# A nanobody against a Cohnella transcriptional activator domain

This site mixes exposed leucine and phenylalanine side chains with carboxylates and loop backbone. The chemical problem is to cover the greasy parts without stripping water from polar groups that then find no partner. The target was a bacterial transcriptional activator domain-containing protein from Cohnella rhizosphaerae, possibly just one domain of it. Every structure and binding effect described here was predicted by computation, not measured.

Target sequence: MDATWCIDKRERLLVLYLDRSRQYCRYLLKQGDEDGAERKLVELLRRYPLDEGFHELMLGLLERRGDRTGFIQHYHRLSDILEQEFGLQPGDGVKQLYERVLNAGKASG

Starting nanobody: DVQLQESGGGLVQAGGSLRLSCAASGSLRVFSITGWWRQAPGKEREFVARISSGGSTTLADSVKGRFTISIDSAENTLALQMNRLKPEDTAVYYCFAISSTAYWGQGTQVTVSS

Folding the sequences together gives this model.
Amino acid sequence: MDATWCIDKRERLLVLYLDRSRQYCRYLLKQGDEDGAERKLVELLRRYPLDEGFHELMLGLLERRGDRTGFIQHYHRLSDILEQEFGLQPGDGVKQLYERVLNAGKASG
Amino acid sequence: DVQLQESGGGLVQAGGSLRLSCAASGSLRVFSITGWWRQAPGKEREFVARISSGGSTTLADSVKGRFTISIDSAENTLALQMNRLKPEDTAVYYCFAISSTAYWGQGTQVTVSS
């Protein structure tokens, strides 16, 4: 085996790890294990702070809990990072979720 | 250590089409966000389009209905199909990819003549 083969295999394993991590978080949420999902998402977001898929899962969990304040704070933290570092807005899926939370009810602040 | 290289730029008449490609030295599937920016002379950079690792796309309002973004997994390339080009689309187009950090290409010139 040469070094090129080992590097290619490492990249394939990383792709698989990211895919399986998203699947695992969705599984935990489906089973009602919100605390487990949150712990895993916090760990994943520490390592992959720009992954919108993990952020979308975290935002969905906060919405499900009715934690409107935590949802809004998390969304703005993501939006600020994307804007300040890359000049990007959050993706349409994340923005639509934010709009849904704002429209679904009043927040005290 | 990822390198990005754009291709497919050039001169085209208004109403024409171009397809930009961005080749990556590593798998594009490891990035949470890949996409295109553009910058015209004397203007600020402008977001054009992005695609997430899950396949969700977002395009700037100025190009919706005219541009399409996609990833070709078999070729490991990010593509921007640009149709019905206008002179205001003239710019250097930059490919980008984001994971734990950001990677940028060197840019490819697109010039749309009237």
């Amino acid at each position: 085996m040469d070094a090129t083969w080992c590097i290619d295999k490492r990249e394939r394993l990383l792709v698989l790890y990211l895919d399986r991590s998203r699947q695992y978080c969705r599984y935990l949420l489906k089973q009602g294990d919100e605390d487990g999902a949150e712990r895993k998402l916090v760990e994943l977001l520490r390592r992959y702070p720009l992954d919108e898929g993990f952020h979308e899962l975290m935002l969905g969990l906060l919405e499900r809990r009715g934690d409107r304040t935590g949802f809004i704070q998390h969304y703005h933290r993501l939006s600020d990072i994307l804007e300040q570092e890359f000049g990007l807005q959050p993706g349409d899926g994340v923005k639509q979720l934010y709009e849904r939370v704002l429209n679904a009810g009043k927040a005290s602040g | 250590d990822v390198q990005l290289q754009e291709s497919g730029g050039g001169l085209v008449q208004a109403g024409g089409s171009l397809r930009l490609s961005c080749a990556a030295s590593g798998s594009l599937r490891v990035f949470s966000i890949t996409g295109w920016w553009r910058q015209a002379p004397g203007k600020e950079r402008e977001f054009v389009a992005r695609i997430s690792s899950g396949g969700s796309t977002t395009l700037a309002d100025s190009v919706k209905g005219r541009f399409t973004i996609s990833i070709d997994s078999a070729e490991n390339t990010l593509a921007l199909q640009m149709n019905r080009l206008k002179p205001e689309d003239t710019a250097v187009y930059y490919c980008f990819a984001i994971s734990s950090t950001a990677y940028w290409g060197q840019g490819t010139q697109v010039t749309v003549s009237s």

Numbering runs sequentially along each chain, with no antibody scheme. Mutations always refer to the binder, and each trial was built on and compared with the running best.

## The CDR loops and neighbouring framework

Trial 1, Arg29Ser/Ser32Gly, ranked worse. Binder Arg29 had rested on target Val15, while binder Ser32 hydrogen-bonded to the backbone of target Leu50 and touched target Asp51. Shortening both probably weakened CDR1's hold, but the variant had no reliable pose to check. The starting design stayed.

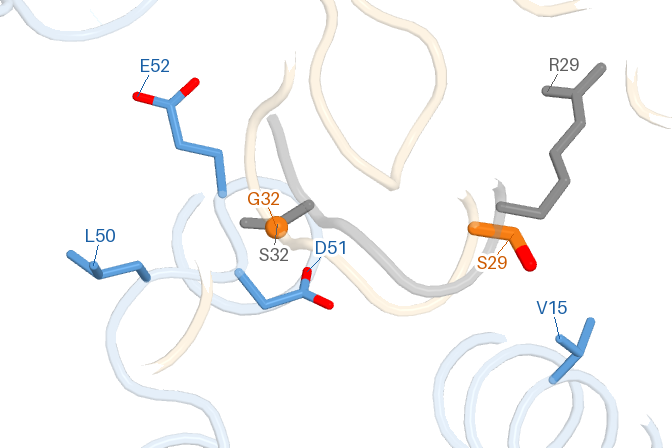
Arg29Ser/Ser32Gly near target Val15, Leu50 and Asp51, with old side chains gray, new ones orange and target residues blue. Dashes in these pictures mark polar contacts in a single prediction; some don't hold up in repeat predictions, and the text doesn't count them.

In trial 2, Ile33Asn/Arg50Ser, computed binding went down. Binder Ile33 had lain against target Glu52, and binder Arg50 had formed a salt bridge with that glutamate and a hydrogen bond to the backbone of target Gln89. No convincing complex emerged. Serine has neither arginine's reach nor its charge, which may have left the acid unpaired.

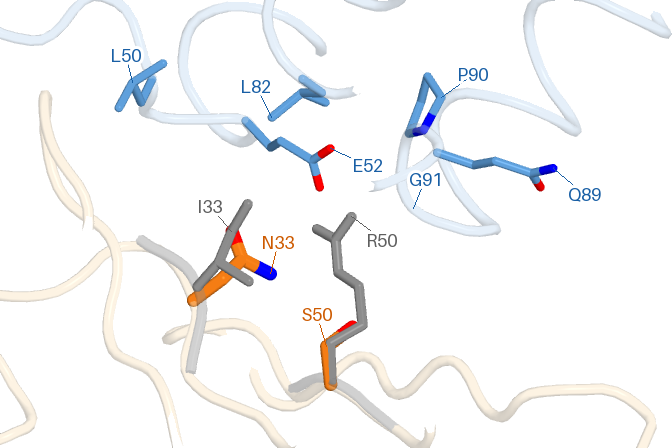
Ile33Asn/Arg50Ser, laid onto the earlier pose, near target Glu52 and Gln89.

Trial 3, Arg29Lys/Ile98Gly, underperformed badly in silico. Lysine kept the positive charge at position 29, but glycine removed the CDR3 side chain that had covered target Leu50 and Phe86. Lost hydrophobic contact is a plausible cause, although the pose was too uncertain to confirm it.

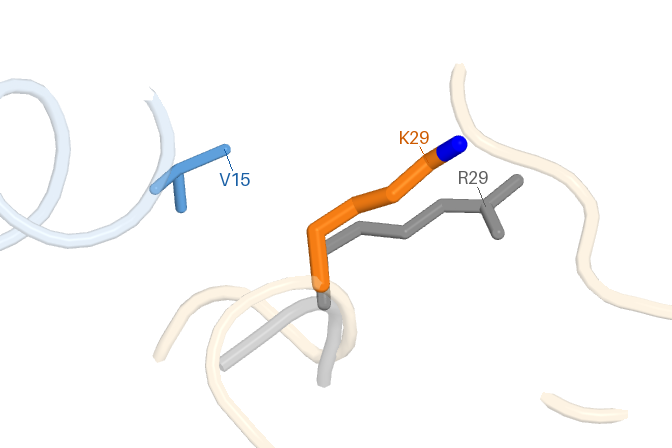
Arg29Lys beside target Val15.

Trial 4, Arg29Met/Phe96Lys/Ser99Thr, was expected to reduce affinity sharply. Binder Phe96 had sat against target Leu88, whereas Ser99 only grazed target Leu50. Again no pose was dependable. Swapping an aromatic ring for a charge beside leucine looks costly, though position 29 also lost its charge.

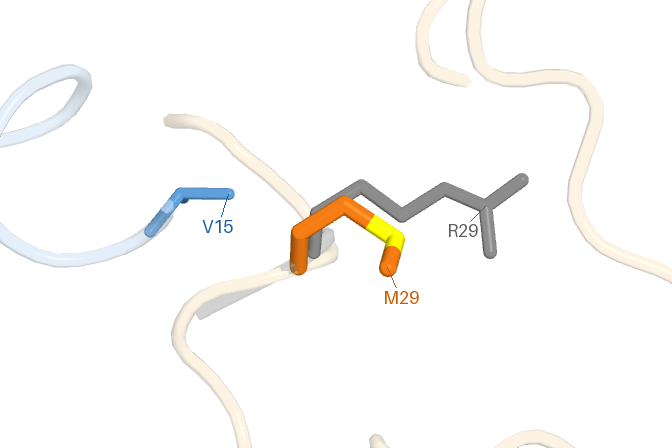
Arg29Met beside target Val15.

Trial 5, Arg50Ser/Ser99Lys, was less likely to bind, by the model, and its placement was unresolved. As in trial 2, the binder gave up the arginine that paired with target Glu52, and a lysine in CDR3 did not make up for it. The starting design remained the running best.

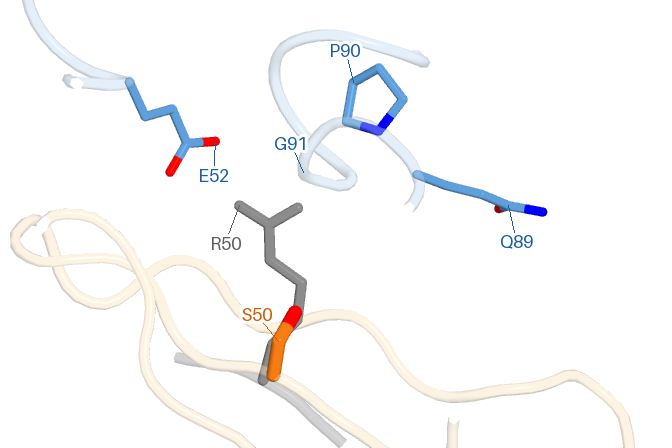
Arg50Ser near target Glu52 and Gln89.

With trial 6, Gly26Lys/Ser32Ala/Ser52Gly, computed binding went up. Lys26 lay against target Glu11, which glycine had hardly reached, putting a positive side chain near an acid. Ala32 exchanged serine's backbone hydrogen bond for packing on target Leu50, a natural partner for a methyl group. Binder position 52 had no persistent contact either way. All three mutations were carried forward, their separate shares unknown.

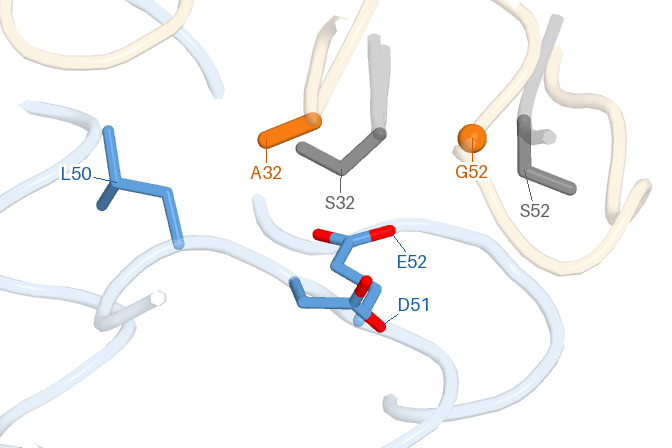
Ser32Ala/Ser52Gly near target Leu50, Asp51 and Glu52.

## The face over target residues 86 to 95

Trial 7, Ile98Ala/Thr101Ser, ranked far worse. Ala98 still touched target Phe86, but Ser101 lost threonine's faint contact with it. Elsewhere, binder Trp37 reached target Phe86, Ile33 left target Leu88, and Thr58 shifted from target Asp92 to Gly91. Together with trial 3, this suggests that bulk at position 98 helps seat the nanobody.

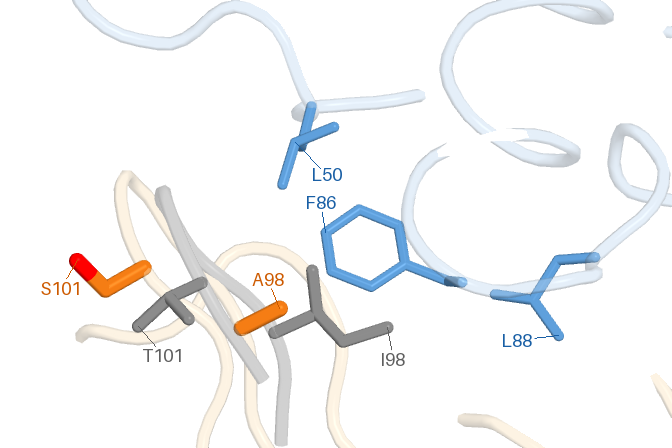
Ile98Ala/Thr101Ser near target Leu50, Phe86 and Leu88.

Trial 8, Ser53Ala/Thr58Tyr, outperformed the running best in silico and replaced it. Ala53 gave up serine's hydrogen bond to target Asp51. Tyr58 traded threonine's backbone hydrogen bond at target Asp92 for packing against target Gln89 and Lys95, whose long side chains can lie along a ring. Binder Ser56 now hydrogen-bonded to the backbone of target Asp92 and Gly93, and binder Arg29 gained a salt bridge to target Asp19. The benefit may thus have extended beyond the mutated sites.

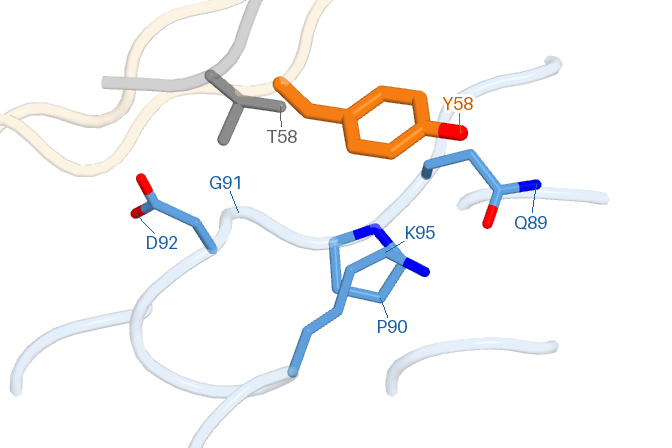
Thr58Tyr near target Gln89, Asp92 and Lys95.

Computed binding fell steeply in trial 9, Lys26Gly/Tyr58Thr. Gly26 only brushed target Glu11, and Thr58 returned to target Asp92. The binder's Ser56 hydrogen bonds and Arg29 salt bridge disappeared. Lysine, tyrosine or both evidently mattered, and both stayed in the running best.

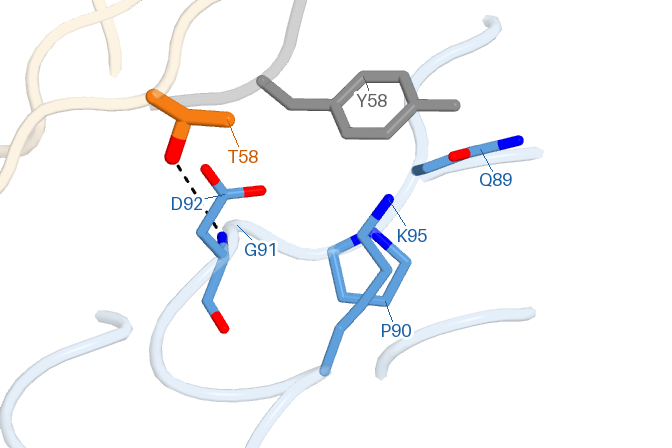
Tyr58Thr near target Gln89, Asp92 and Lys95.

## CDR1, the Glu11 helix and the adjoining loops

Trial 10, Phe31Met/Thr34Val, was expected to enhance affinity and was kept. Neither position held a lasting target contact before or after, so direct contacts do not explain the gain. Binder Ala53 did begin packing on target Asp51 and formed a backbone-to-backbone hydrogen bond with target Gly53, perhaps because the loops settled differently.

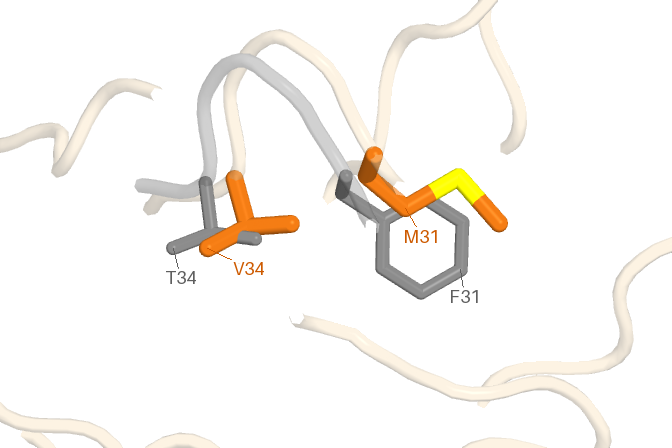
Phe31Met/Thr34Val, with no target residue close enough to draw.

Trial 11, Val30Ala/Ser99Arg, was more likely to bind, by the model, and became the running best. Ala30 kept valine's contact with target Leu14 but released Val15. Where serine had skimmed target Leu50, Arg99 reached target Glu11 and formed a salt bridge. That charge pairing is an appealing explanation, though the smaller residue at position 30 may have contributed.

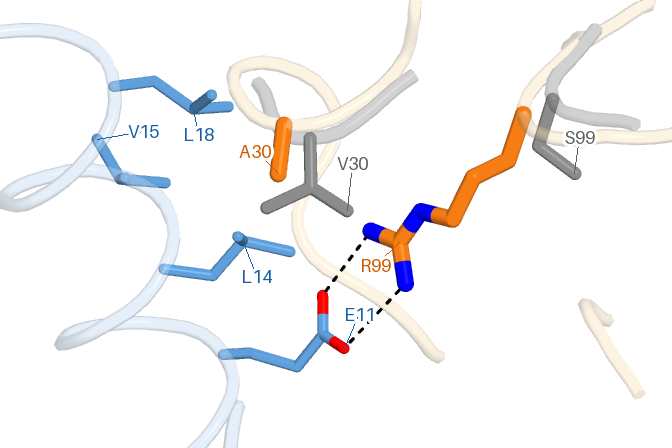
Val30Ala/Ser99Arg near target Glu11, Leu14 and Val15.

Trial 12, Lys26Gly/Ala53Ser/Tyr58Thr, ranked much worse. Ser53 hydrogen-bonded to target Asp51 and the backbone of target Glu52 and Gly53, while Thr58 regained its bond to target Asp92. However, the lysine and tyrosine packing was gone, as was binder Thr57's backbone bond to target Asp92. The new hydrogen bonds apparently could not repay those losses, echoing trial 9.

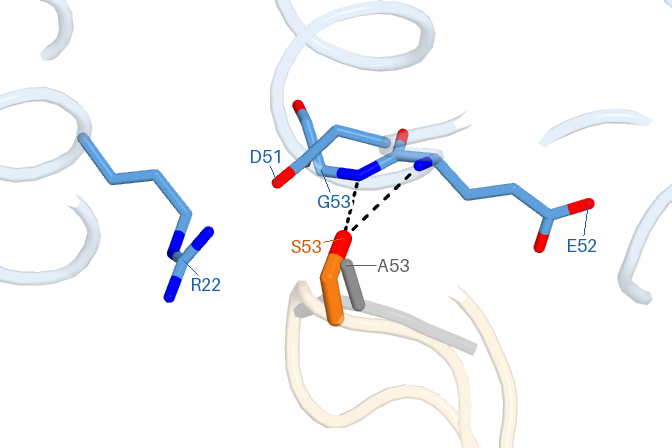
Ala53Ser near target Asp51, Glu52 and Gly53.

For trial 13, Ser27Gln/Phe96Val, the model predicted a large drop in affinity. Gln27 preserved the backbone hydrogen bond to target Glu11 and spread onto target Ile7, Arg12 and Val15. Val96, however, lost phenylalanine's contact with target Leu88. Binder Ile33 left that leucine too, although Arg50 moved onto it, and binder Ser56 lost its backbone partners. As in trial 4, removing the ring is a reasonable suspect.

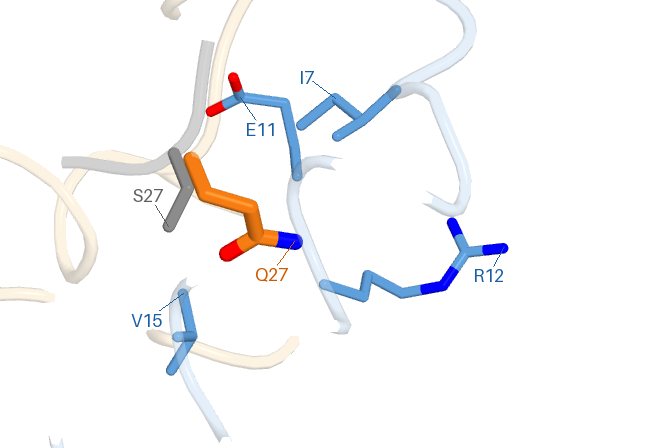
Ser27Gln near target Ile7, Glu11, Arg12 and Val15.

Trial 14, Ala32Asp/Gly52Val, underperformed heavily in silico and yielded no trustworthy pose. Binder Ala32 had rested on target Leu50, and binder Gly52 had just grazed target Glu52. Aspartate would bring negative charge to a leucine flanked by acids, while valine might crowd the interface or strain CDR2.

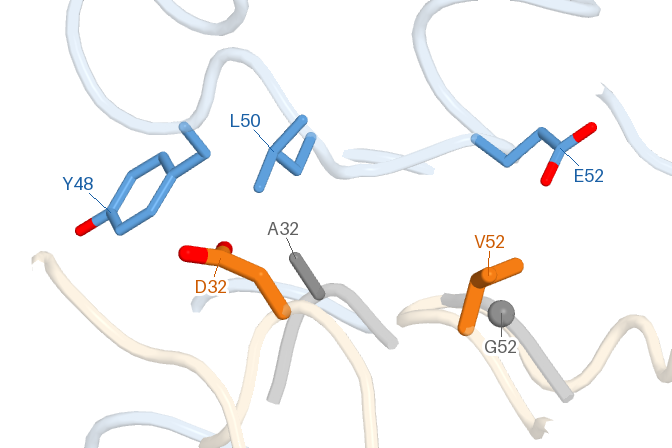
Ala32Asp/Gly52Val near target Tyr48, Leu50 and Glu52.

Trial 15, Ala30Lys/Gly54Gln, was far less likely to bind, by the model. Binder Ala30 had touched target Leu14, and Gly54 had skimmed target Arg22 and Gly53. A long, charged side chain may fit poorly against that leucine, but without a settled pose the glutamine cannot be cleared.

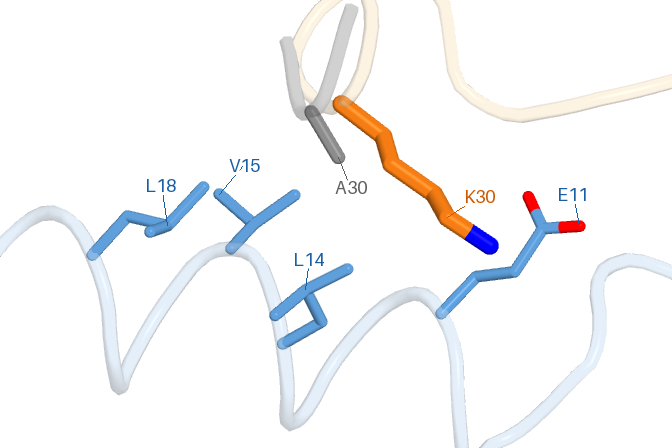
Ala30Lys near target Glu11, Leu14, Val15 and Leu18.

Trial 16, Ser27Asp/Gly54Pro/Arg99Glu, lowered computed binding. Asp27 retained the backbone bond to target Glu11 but packed on target Val15 instead, and Pro54 pressed against target Arg22 and Gly53. Glu99 lost the salt bridge, while binder Ala30 and Ala53 lost their packing on target Leu14 and Asp51, respectively. Adding acids around target Glu11 was probably unfavorable.

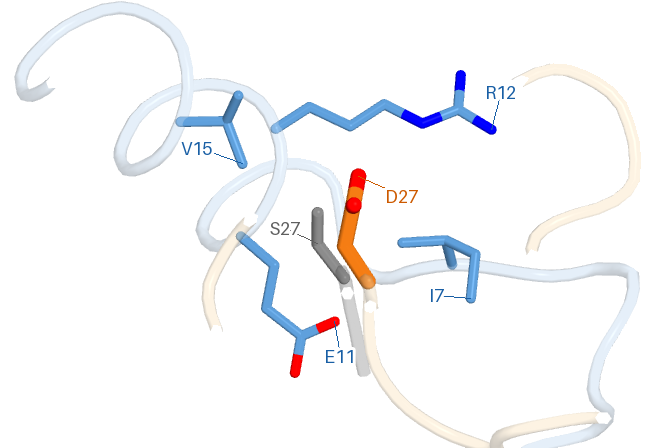
Ser27Asp near target Glu11, Arg12 and Val15.

Trial 17, Ala30Ser/Tyr58His, ranked about the same, so the running best stood. Ser30 stayed on target Leu14 and added a hydrogen bond to target Glu11. His58 kept the contact with target Gln89 and exchanged packing on target Lys95 for a hydrogen bond to Asp92. A small residue and a ring seemed adequate here, though opposing effects could have cancelled.

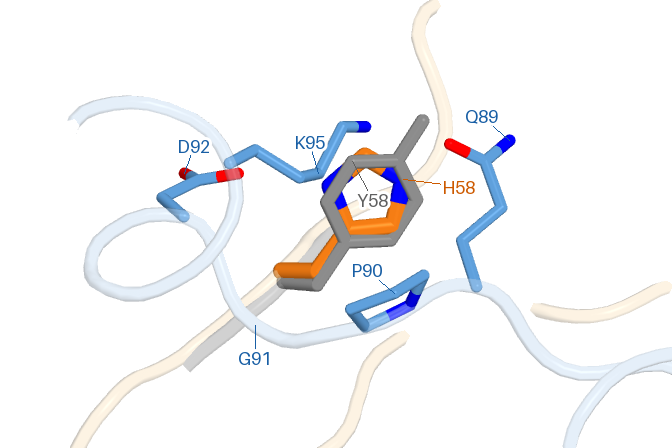
Tyr58His near target Gln89, Asp92 and Lys95.

## The whole interface

The best design overall came from trial 11 and carried Gly26Lys/Val30Ala/Phe31Met/Ser32Ala/Thr34Val/Ser52Gly/Ser53Ala/Thr58Tyr/Ser99Arg. It ranked far better than the start, with a confidently predicted interface. In it, binder framework residues Gln3, Gln5, Ala23 and Ser25 also gathered around target Trp5, and binder Asn76 touched target Ile7.

Final sequence: DVQLQESGGGLVQAGGSLRLSCAASKSLRAMAIVGWWRQAPGKEREFVARIGAGGSTYLADSVKGRFTISIDSAENTLALQMNRLKPEDTAVYYCFAIRSTAYWGQGTQVTVSS

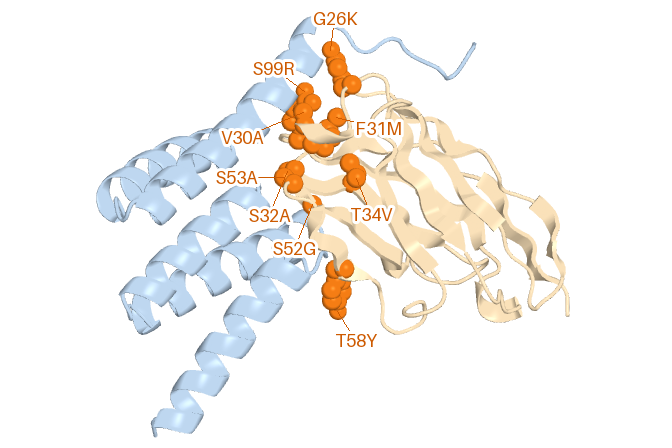
The final complex, with the target pale blue, the binder pale orange and side chains that differ from the start as orange spheres.

## What this target wants

Since mutations always came in groups, preferences at single positions are inferences. The predictions favor substantial hydrophobic cover for target Phe86 and Leu88, supplied by binder Phe96 and Ile98 with Ile33, Trp37, Phe47 and Ala102. They favor positive side chains facing the acids: binder Lys26 and Arg99 at target Glu11, Arg29 at target Asp19, and Arg50 at target Glu52.

They also favor small residues at binder positions 30 and 32, against target Leu14 and Leu50. A ring at binder position 58, tyrosine or possibly histidine, suits target Gln89, while nearby CDR2 residues hydrogen-bond to the backbone of target Asp92 and Gly93.

The predictions argue against shrinking binder positions 96 or 98, removing Arg50, placing charges against the target's leucines, or adding acids near target Glu11. Extra hydrogen bonds or wider contact at one spot did not rescue designs that gave up key packing elsewhere.